Q: The target is a universal stress protein from a Betaproteobacteria bacterium: MFKILLATDGSEHGKRTLEKVLELSATMSTPAQVHVLNVQEAPVVYGAAEVYLPYEKAEQLVREAGQKIADDAAAALRNAGLAPVAEVSVGDVAPAIARRARELGCDLIAMGTRGMGAVGNLVLGSAATKVIHLSDIPVMLVH

The starting antibody Fv, with heavy (HC) and light (LC) chains each numbered sequentially, is: VH: QVQLVESGAEVKKPGSSVKVSCKASGGTFSEMMFSWVRQAPGRGLEWMGRFIVLISKTNYAQNFPGRVTITADKSTSTVYMELRSLTSDDTAVYYCARALGSGYFPVWGQGTMVTVSS VL: AIRMTQSPSTLSASVGDRVTITCRASQTIDDLLAWYQQKPGKAPKLLIYDATSLESGVPSRFSGSGSGTEFTLTISSLQPDDFATYYCQQYYNQLGITFGQGTRLEIK

Modelled complex:
């Protein structure tokens, strides 16, 4: 069975990536197995702020937000005829994506790209660029 | 609680076409997948094809080469199946069905009887 | 195409009986099999999906088992309402969905 890691951040770019994964799976006799992953960066909690928001609680909040993103993407795929698995991770985005795809034995990583505005300039998928460098699994970039 | 309501029975002559409608309610139409399945009188079930609304993708069963067109109208939440070049072998009840997973059917329309006779 | 063969073609049983209907696939379909009940003049009704999962609202006397190429539908205590034709269906090949030929359950 062809296995795809769908890395999504819940954005409109993430929606287009989801649609492309569905298009690819729809060409197969046996649908692709899709593992939906959202990665949240570890929160930063300093000094006095930690008195009333400890790191463990801050991490729990970002994990819950990321799980909702992954669950929403999985629901859309399920309604469209797939049986995805949804997962959240907290950590460094690109290494987490590359590592999880390898652990799961994925055949493809699907993720979006994004542009950066003129000031602060174009960011051509910094996470995507890093995933390409870190992974020997094919990466499908959707813009 | 998705519900599917099909158009009424039709009597057709050989060589003509039929277009059956299936109106969906009770869910998010744009995220649904549909199939058409027919059943000749006293016979089993035969899959005809599917439509994935989110990506506007169709796939057709190989036993209807070039004769079936499945479309949808998002503004009316309606899926259509058109079968061309009818013969008496096409006399059947035509069902639309909402699909989940890779294609099991938890919700069915009531069926549309199409009779092809000269 | 994946052929689905049901047995028996016709089954007669009494109210209260335990009945078993089998479905054989011409190749492995993992657990991607559904069971339907169809009464005369009505659309099919989903009973079981993914070989063993009971659809919401379906009585617990219905159960499914099997994987690979051999599958069974069991009715633990037959009721008068269970008179119907039963179909299995594979969706392992989403581009070539096929049904079994049906099993007609008659109540004595």
């Amino acid at each position: 069975m062809f296995k795809i890691l769908l890395a999504t951040d819940g954005s409109e770019h993430g929606k287009r990536t989801l649609e492309k994964v569905l298009e690819l799976s729809a060409t197969m006799s046996t649908p692709a197995q899709v593992h939906v992953l959202n990665v949240q960066e570890a929160p930063v909690v300093y000094g006095a702020a930690e008195v009333y928001l400890p790191y463990e609680k801050a991490e729990q909040l970002v994990r819950e937000a990321g799980q909702k993103i992954a669950d929403d993407a999985a629901a859309a795929l399920r309604n469209a005829g797939l049986a995805p698995v949804a997962e959240v991770s907290v950590g460094d985005v690109a290494p987490a994506i590359a590592r999880r795809a390898r652990e799961l034995g994925c055949d493809l990583i699907a993720m979006g790209t994004r542009g950066m505005g003129a000031v602060g300039n174009l960011v051509l998928g910094s996470a995507a660029t890093k995933v390409i460098h870190l992974s020997d699994i094919p990466v499908m970039l959707v813009h | 609680q998705v519900q599917l309501v099909e158009s009424g029975a039709e009597v057709k002559k050989p060589g003509s076409s039929v277009k059956v409608s299936c109106k969906a309610s009770g869910g998010t139409f744009s995220e649904m997948m549909f199939s058409w399945v027919r059943q000749a009188p006293g016979r089993g079930l035969e899959w005809m094809g599917r439509f994935i609304v989110l990506i506007s993708k169709t796939n057709y069963a190989q036993n209807f080469p070039g004769r079936v067109t499945i479309t949808a109208d998002k503004s009316t939440s309606t899926v259509y199946m058109e079968l061309r070049s009818l013969t008496s072998d096409d006399t059947a009840v035509y069902y639309c069905a909402r699909a989940l997973g890779s294609g099991y059917f938890p919700v069915w329309g009531q069926g549309t009887m199409v009779t092809v006779s000269s | 195409a994946i052929r689905m063969t049901q047995s028996p073609s016709t089954l007669s049983a009494s109210v209260g009986d335990r009945v078993t209907i089998t479905c054989r696939a011409s190749q492995t379909i993992d657990d991607l099999l559904a069971w339907y009940q169809q009464k005369p003049g009505k659309a099919p009704k989903l009973l079981i999906y993914d070989a063993t999962s009971l659809e919401s609202g379906v009585p617990s006397r219905f159960s499914g088992s099997g994987s690979g190429t051999e599958f069974t539908l069991t009715i633990s205590s037959l009721q008068p309402d269970d008179f119907a034709t039963y179909y299995c269906q594979q969706y392992y090949n989403q581009l070539g969905i096929t049904f079994g030929q049906g099993t007609r359950l008659e109540i004595k």

A: All structures and binding effects here are computed, not measured.

Q: What happens with HC G101→L, HC S102→H and LC L95→F together?

A: HC G101 grazes target R78, G81 and L82. HC S102 rests against target P31 and forms a backbone hydrogen bond with G81, while LC L95 lies against target M28 and S29. The variant is predicted to diminish binding sharply and is dropped. No reliable pose emerges. The larger side chains may crowd the interface, but no single swap can be blamed.

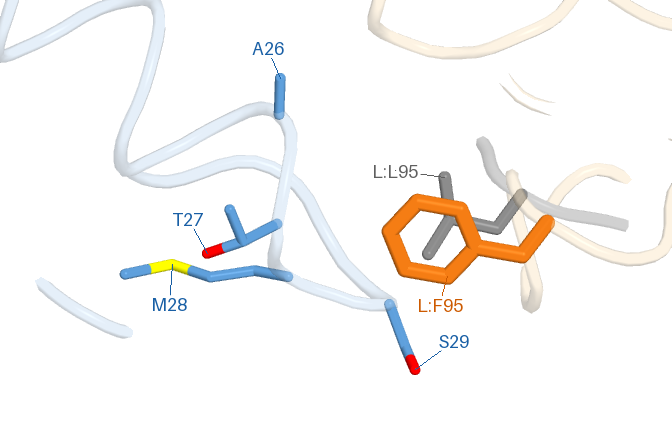
LC L95→F beside target A26 to S29, with the old side chain gray, the new one orange and target residues blue. Only one of the repeated predictions is pictured each time, with dashes for its possible hydrogen bonds; the text counts only contacts that most of the models share.

Q: What about HC M33→E, HC N59→I and LC Q94→M?

A: HC M33 contacts target A80 and G81, and HC N59 brushes A26. LC Q94 hydrogen-bonds to the backbone of target S25, M28 and S29 and leans on P31. Predicted binding falls steeply, so the parent sequence stays. The placement is too uncertain to read contacts from. Putting a charge against a small nonpolar patch or losing the glutamine's amide could each be costly.

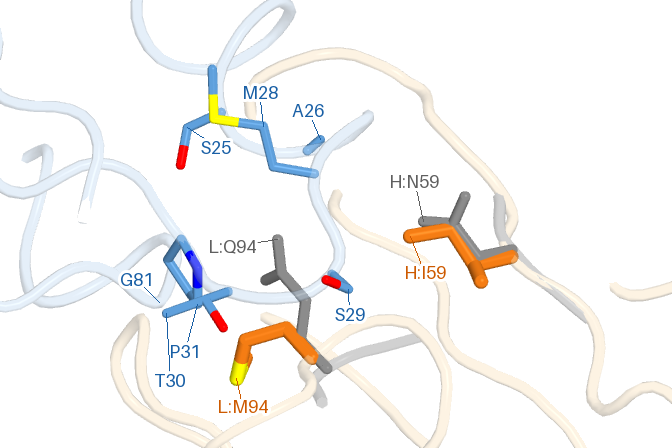
LC Q94→M and HC N59→I, overlaid on the parent pose near target S25, A26 and M28 to P31.

Q: And LC Q94→P alone?

A: This replaces the glutamine that grips target S25, M28, S29 and P31. It is predicted to diminish binding greatly and is discarded, with no dependable pose. Proline has neither a side-chain amide nor a backbone NH, so it probably cannot keep those hydrogen bonds.

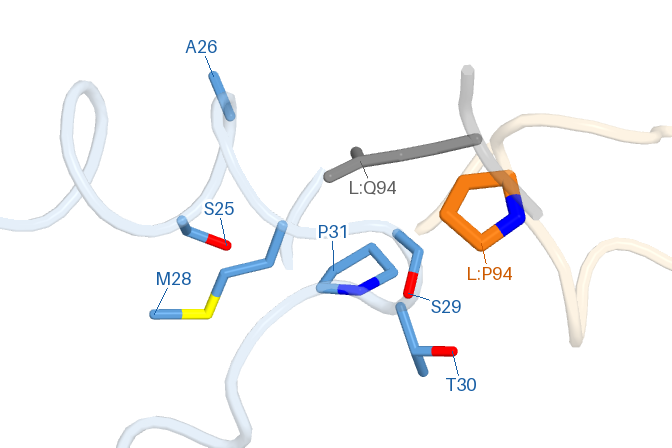
LC Q94→P near target S25, A26 and M28 to P31.

Q: What does HC K57→R do?

A: The lysine only skims target A26. Predicted binding is essentially unchanged, and the swap is not kept. Arginine grazes target E23, A26 and T27, and elsewhere HC I52 gains contact with L22 and LC Q94 with S29. Position 57 seems too peripheral for an exchange of positive side chains to matter.

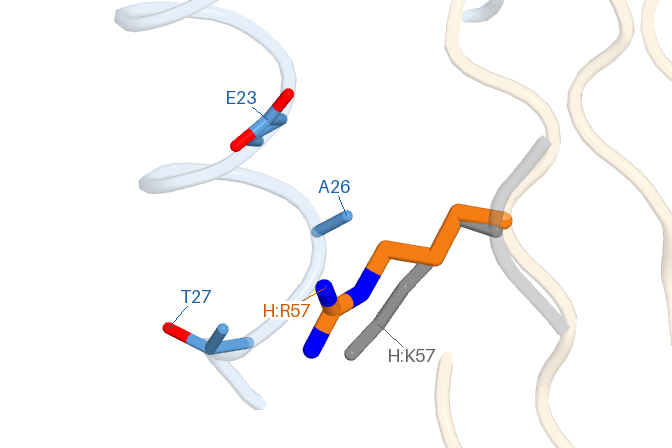
HC K57→R near target E23, A26 and T27.

Q: How does LC Q94→F fare?

A: The glutamine again starts with its bonds to target S25, M28 and S29 and its contact with P31. A large drop in binding is predicted, leaving the parent sequence in place. No convincing pose is found. An aromatic ring adds bulk but presumably cannot satisfy the backbone groups that the amide serves.

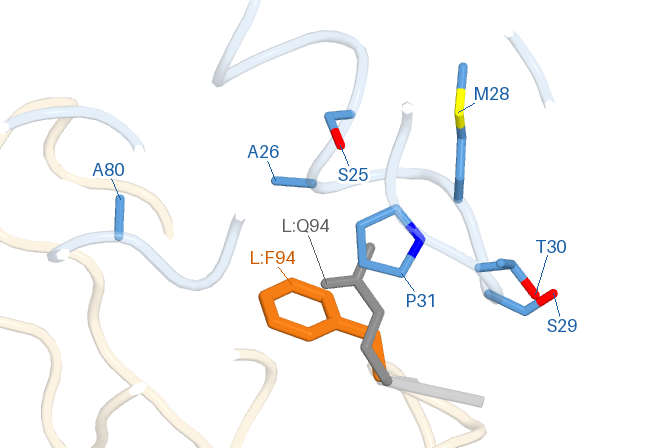
LC Q94→F among target S25, A26, M28 to P31 and A80.

Q: What comes of HC L100→I?

A: The leucine makes only glancing contact with target R78. The swap is predicted to boost binding and joins the parent sequence. Isoleucine settles against R78, HC G101 gains a backbone bond to that residue, and LC Y92 packs against target T30. HC S102, however, loses its hold on target P31 and G81. Branching nearer the backbone may reposition this HC loop favorably.

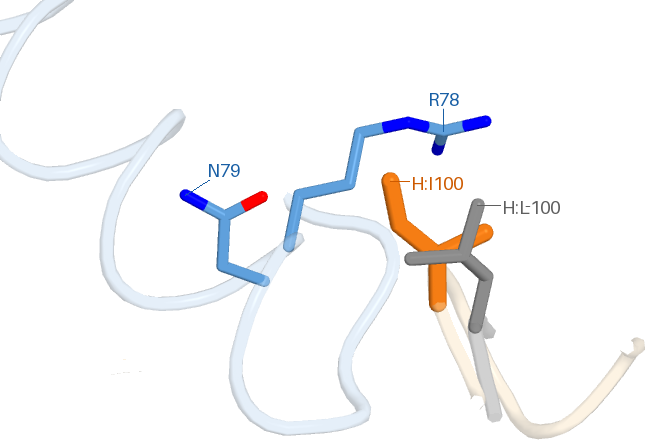
HC L100→I beside target R78 and N79.

Q: What if HC E31→Q is paired with HC S102→N?

A: In the current parent sequence both contacts are faint: HC E31 with target N79 and A80, and HC S102 with P31 and G81 to A83. Together the swaps are predicted to boost binding, and both carry forward. HC Q31 packs against target A76 and N79 and hydrogen-bonds to N79 and the A80 backbone. HC N102 meets target P31 and bonds to the A83 backbone, while HC M33 gains a backbone bond to N79. The amides plausibly suit this polar helix end and loop, though their contributions cannot be separated here.

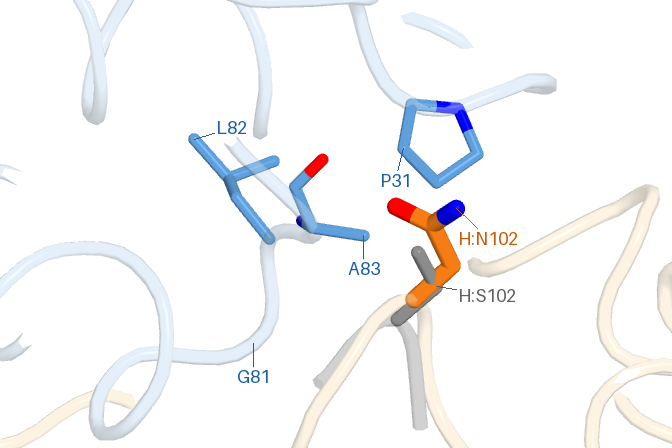
HC S102→N near target P31, G81, L82 and A83.

Q: What follows from HC K57→R, LC L32→Y and LC Q94→R?

A: HC K57 brushes target A26, LC L32 brushes M1, and LC Q94 holds S25, M28, S29 and P31. The trio is predicted to diminish binding substantially and is set aside. HC R57 and LC Y32 touch the target only lightly. LC R94 keeps target S25, S29 and P31 but trades the M28 bond for one to G81, and HC Q31 loses its contacts with A76 and N79. The longer residue at LC 94 may shift the fit, although it is not tested alone here.

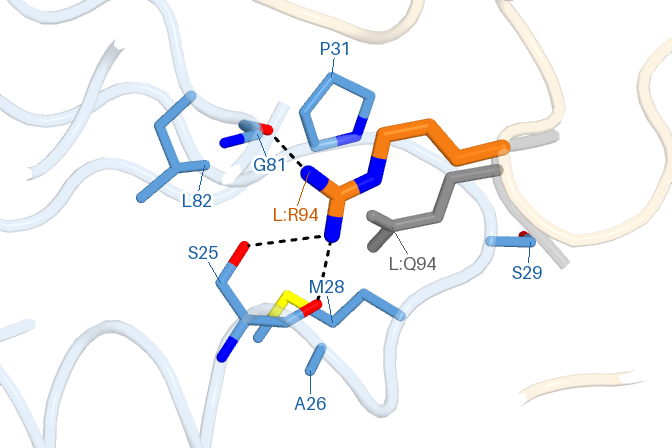
LC Q94→R among target S25, A26, M28, S29, P31, G81 and L82.

Q: And HC M33→L with HC K57→R and LC L32→Y?

A: HC M33 lies against target A80 and makes a backbone bond with N79, while HC K57 and LC L32 just reach A26 and M1, respectively. This combination is predicted to boost binding and becomes the parent sequence. HC L33 keeps the methionine's contacts, HC R57 stays peripheral, and LC Y32 now packs against target M1 and T30. The ring's broader surface may help, but the gain belongs to the set.

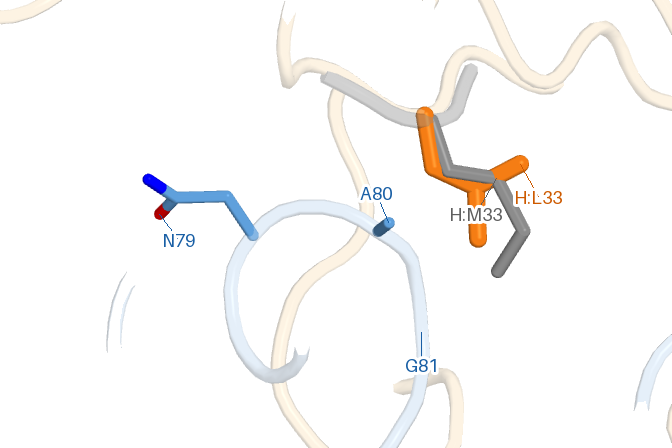
HC M33→L beside target N79, A80 and G81.

Q: What does the reversal HC I100→L do?

A: The isoleucine now only grazes target R78 and N79. The prediction shows no real change in binding, so isoleucine stays. Leucine packs against R78, and HC L33 and HC N102 gain contacts with target G81, but HC G101 loses its backbone bonds to R78 and L82. These changes may cancel, and isoleucine's earlier advantage seems to depend on the surrounding sequence.

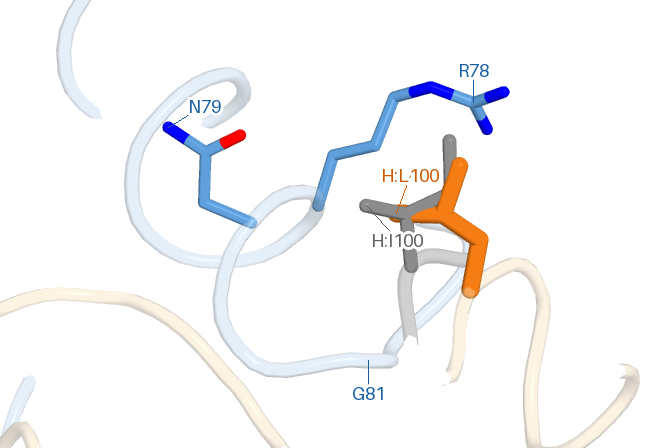
HC I100→L near target R78, N79 and G81.

Q: How about HC R98→H with LC L95→K?

A: HC R98 hydrogen-bonds to target N79, and LC L95 rests on M28 and S29. Binding is predicted to hold about level, and neither swap is adopted. Histidine packs against N79, while lysine bonds to the backbone of target T27. HC L33 and HC N102 pick up target G81 as HC G101 loses its R78 bond. The new contacts apparently offset the lost ones.

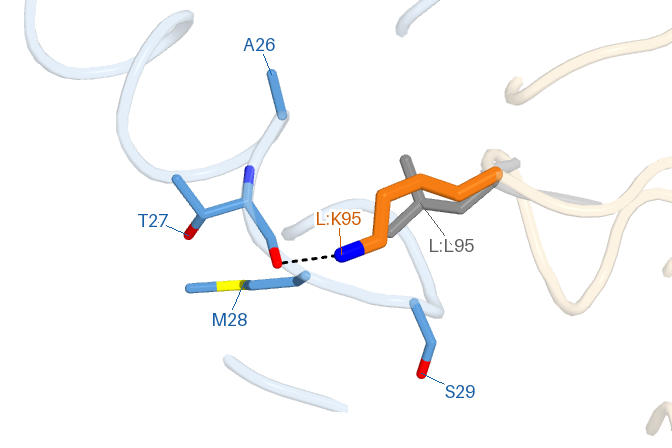
LC L95→K beside target A26 to S29.

Q: What about HC Q31→E?

A: The glutamine touches target A76 and bonds to N79 and the A80 backbone. Computed binding scarcely moves, so the parent sequence keeps glutamine. Glutamate makes the same contacts, though HC L33 loses its backbone bond to N79. Both side chains can accept a hydrogen bond, which may matter more here than charge.

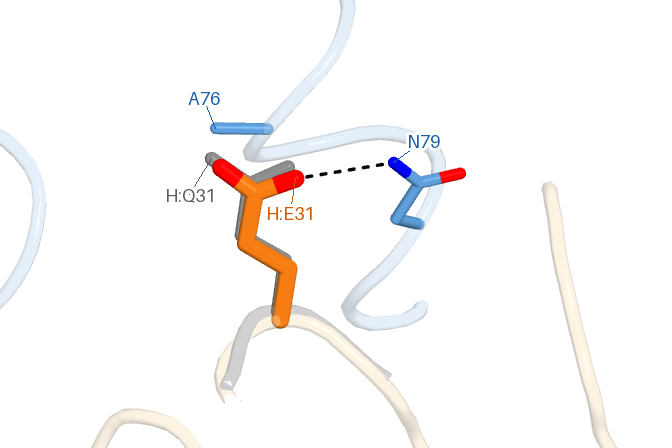
HC Q31→E beside target A76 and N79.

Q: What is the effect of HC R50→S and HC R98→V?

A: HC R50 hydrogen-bonds to the backbone of target A26, and HC R98 to N79. The pair is predicted to diminish binding severely and is rejected. No trustworthy pose remains. The short replacements probably cannot reach those partners, but which loss matters more is unresolved.

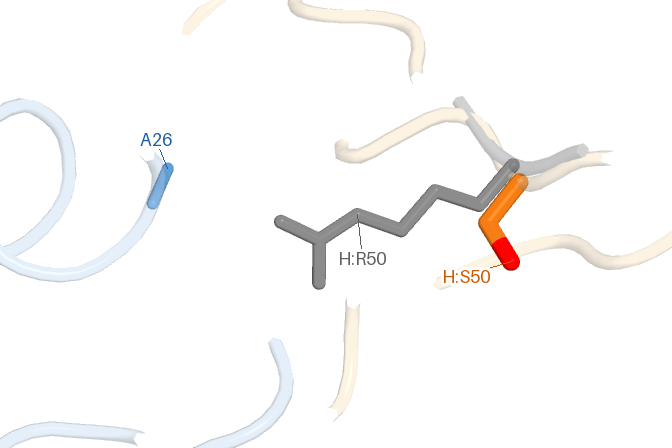
HC R50→S, overlaid on the parent pose near target A26.

Q: And LC Q94→R by itself?

A: The glutamine still bonds to the backbone of target S25, M28 and S29 and touches P31. Predicted binding drops heavily, and glutamine is retained. Arginine keeps S29 and P31 but exchanges the S25 and M28 bonds for one to G81. HC N102 also loses its bond to target A83, and LC Y32 and LC Y92 each lose an interaction with T30. Arginine can donate hydrogen bonds, but its length and charge seem a poor fit.

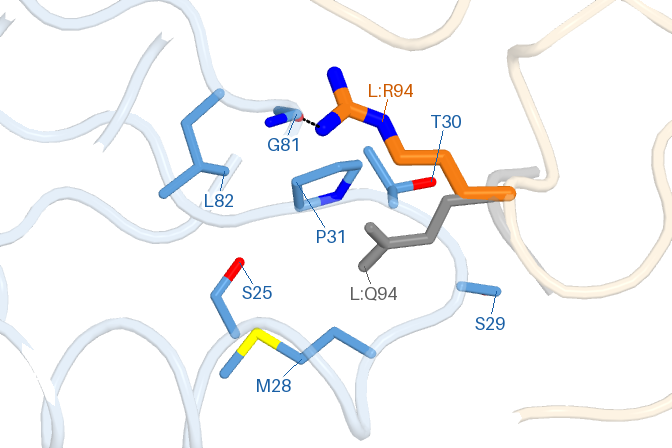
LC Q94→R among target S25, M28 to P31, G81 and L82.

Q: Which design comes out best?

A: It carries HC E31→Q, HC M33→L, HC K57→R, HC L100→I, HC S102→N and LC L32→Y. It is predicted to bind far better than the start, with a confidently modelled interface: VH: QVQLVESGAEVKKPGSSVKVSCKASGGTFSQMLFSWVRQAPGRGLEWMGRFIVLISRTNYAQNFPGRVTITADKSTSTVYMELRSLTSDDTAVYYCARAIGNGYFPVWGQGTMVTVSS VL: AIRMTQSPSTLSASVGDRVTITCRASQTIDDYLAWYQQKPGKAPKLLIYDATSLESGVPSRFSGSGSGTEFTLTISSLQPDDFATYYCQQYYNQLGITFGQGTRLEIK

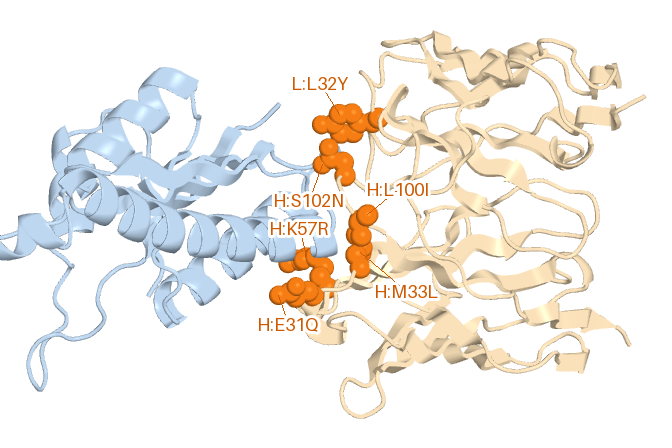
The final complex, with the target pale blue, the binder pale orange and side chains that differ from the start as orange spheres.

Q: What does this target want from a binder?

A: The predictions favor hydrogen bonds to the exposed backbone where two target helices end and run into loops. At target S25 to P31, they favor glutamine at LC 94, supported by HC R50 and by tyrosines at LC 32 and LC 92. At target A76 to A83, they favor glutamine or glutamate at HC 31, arginine at HC 98, and glycine and asparagine at HC 101 and 102. Leucine at HC 33 covers target A80, and HC I52, L54 and I55, which are never varied, lie along the helix at target E19 to E23.

Leucine or isoleucine serves at HC 100 in the final setting, either positive residue serves at HC 57, and HC H98 with LC K95 is tolerated. The predictions argue against proline, phenylalanine or arginine at LC 94, against shortening HC R50 and R98 together, and against enlarging HC 101, HC 102 and LC 95 at once.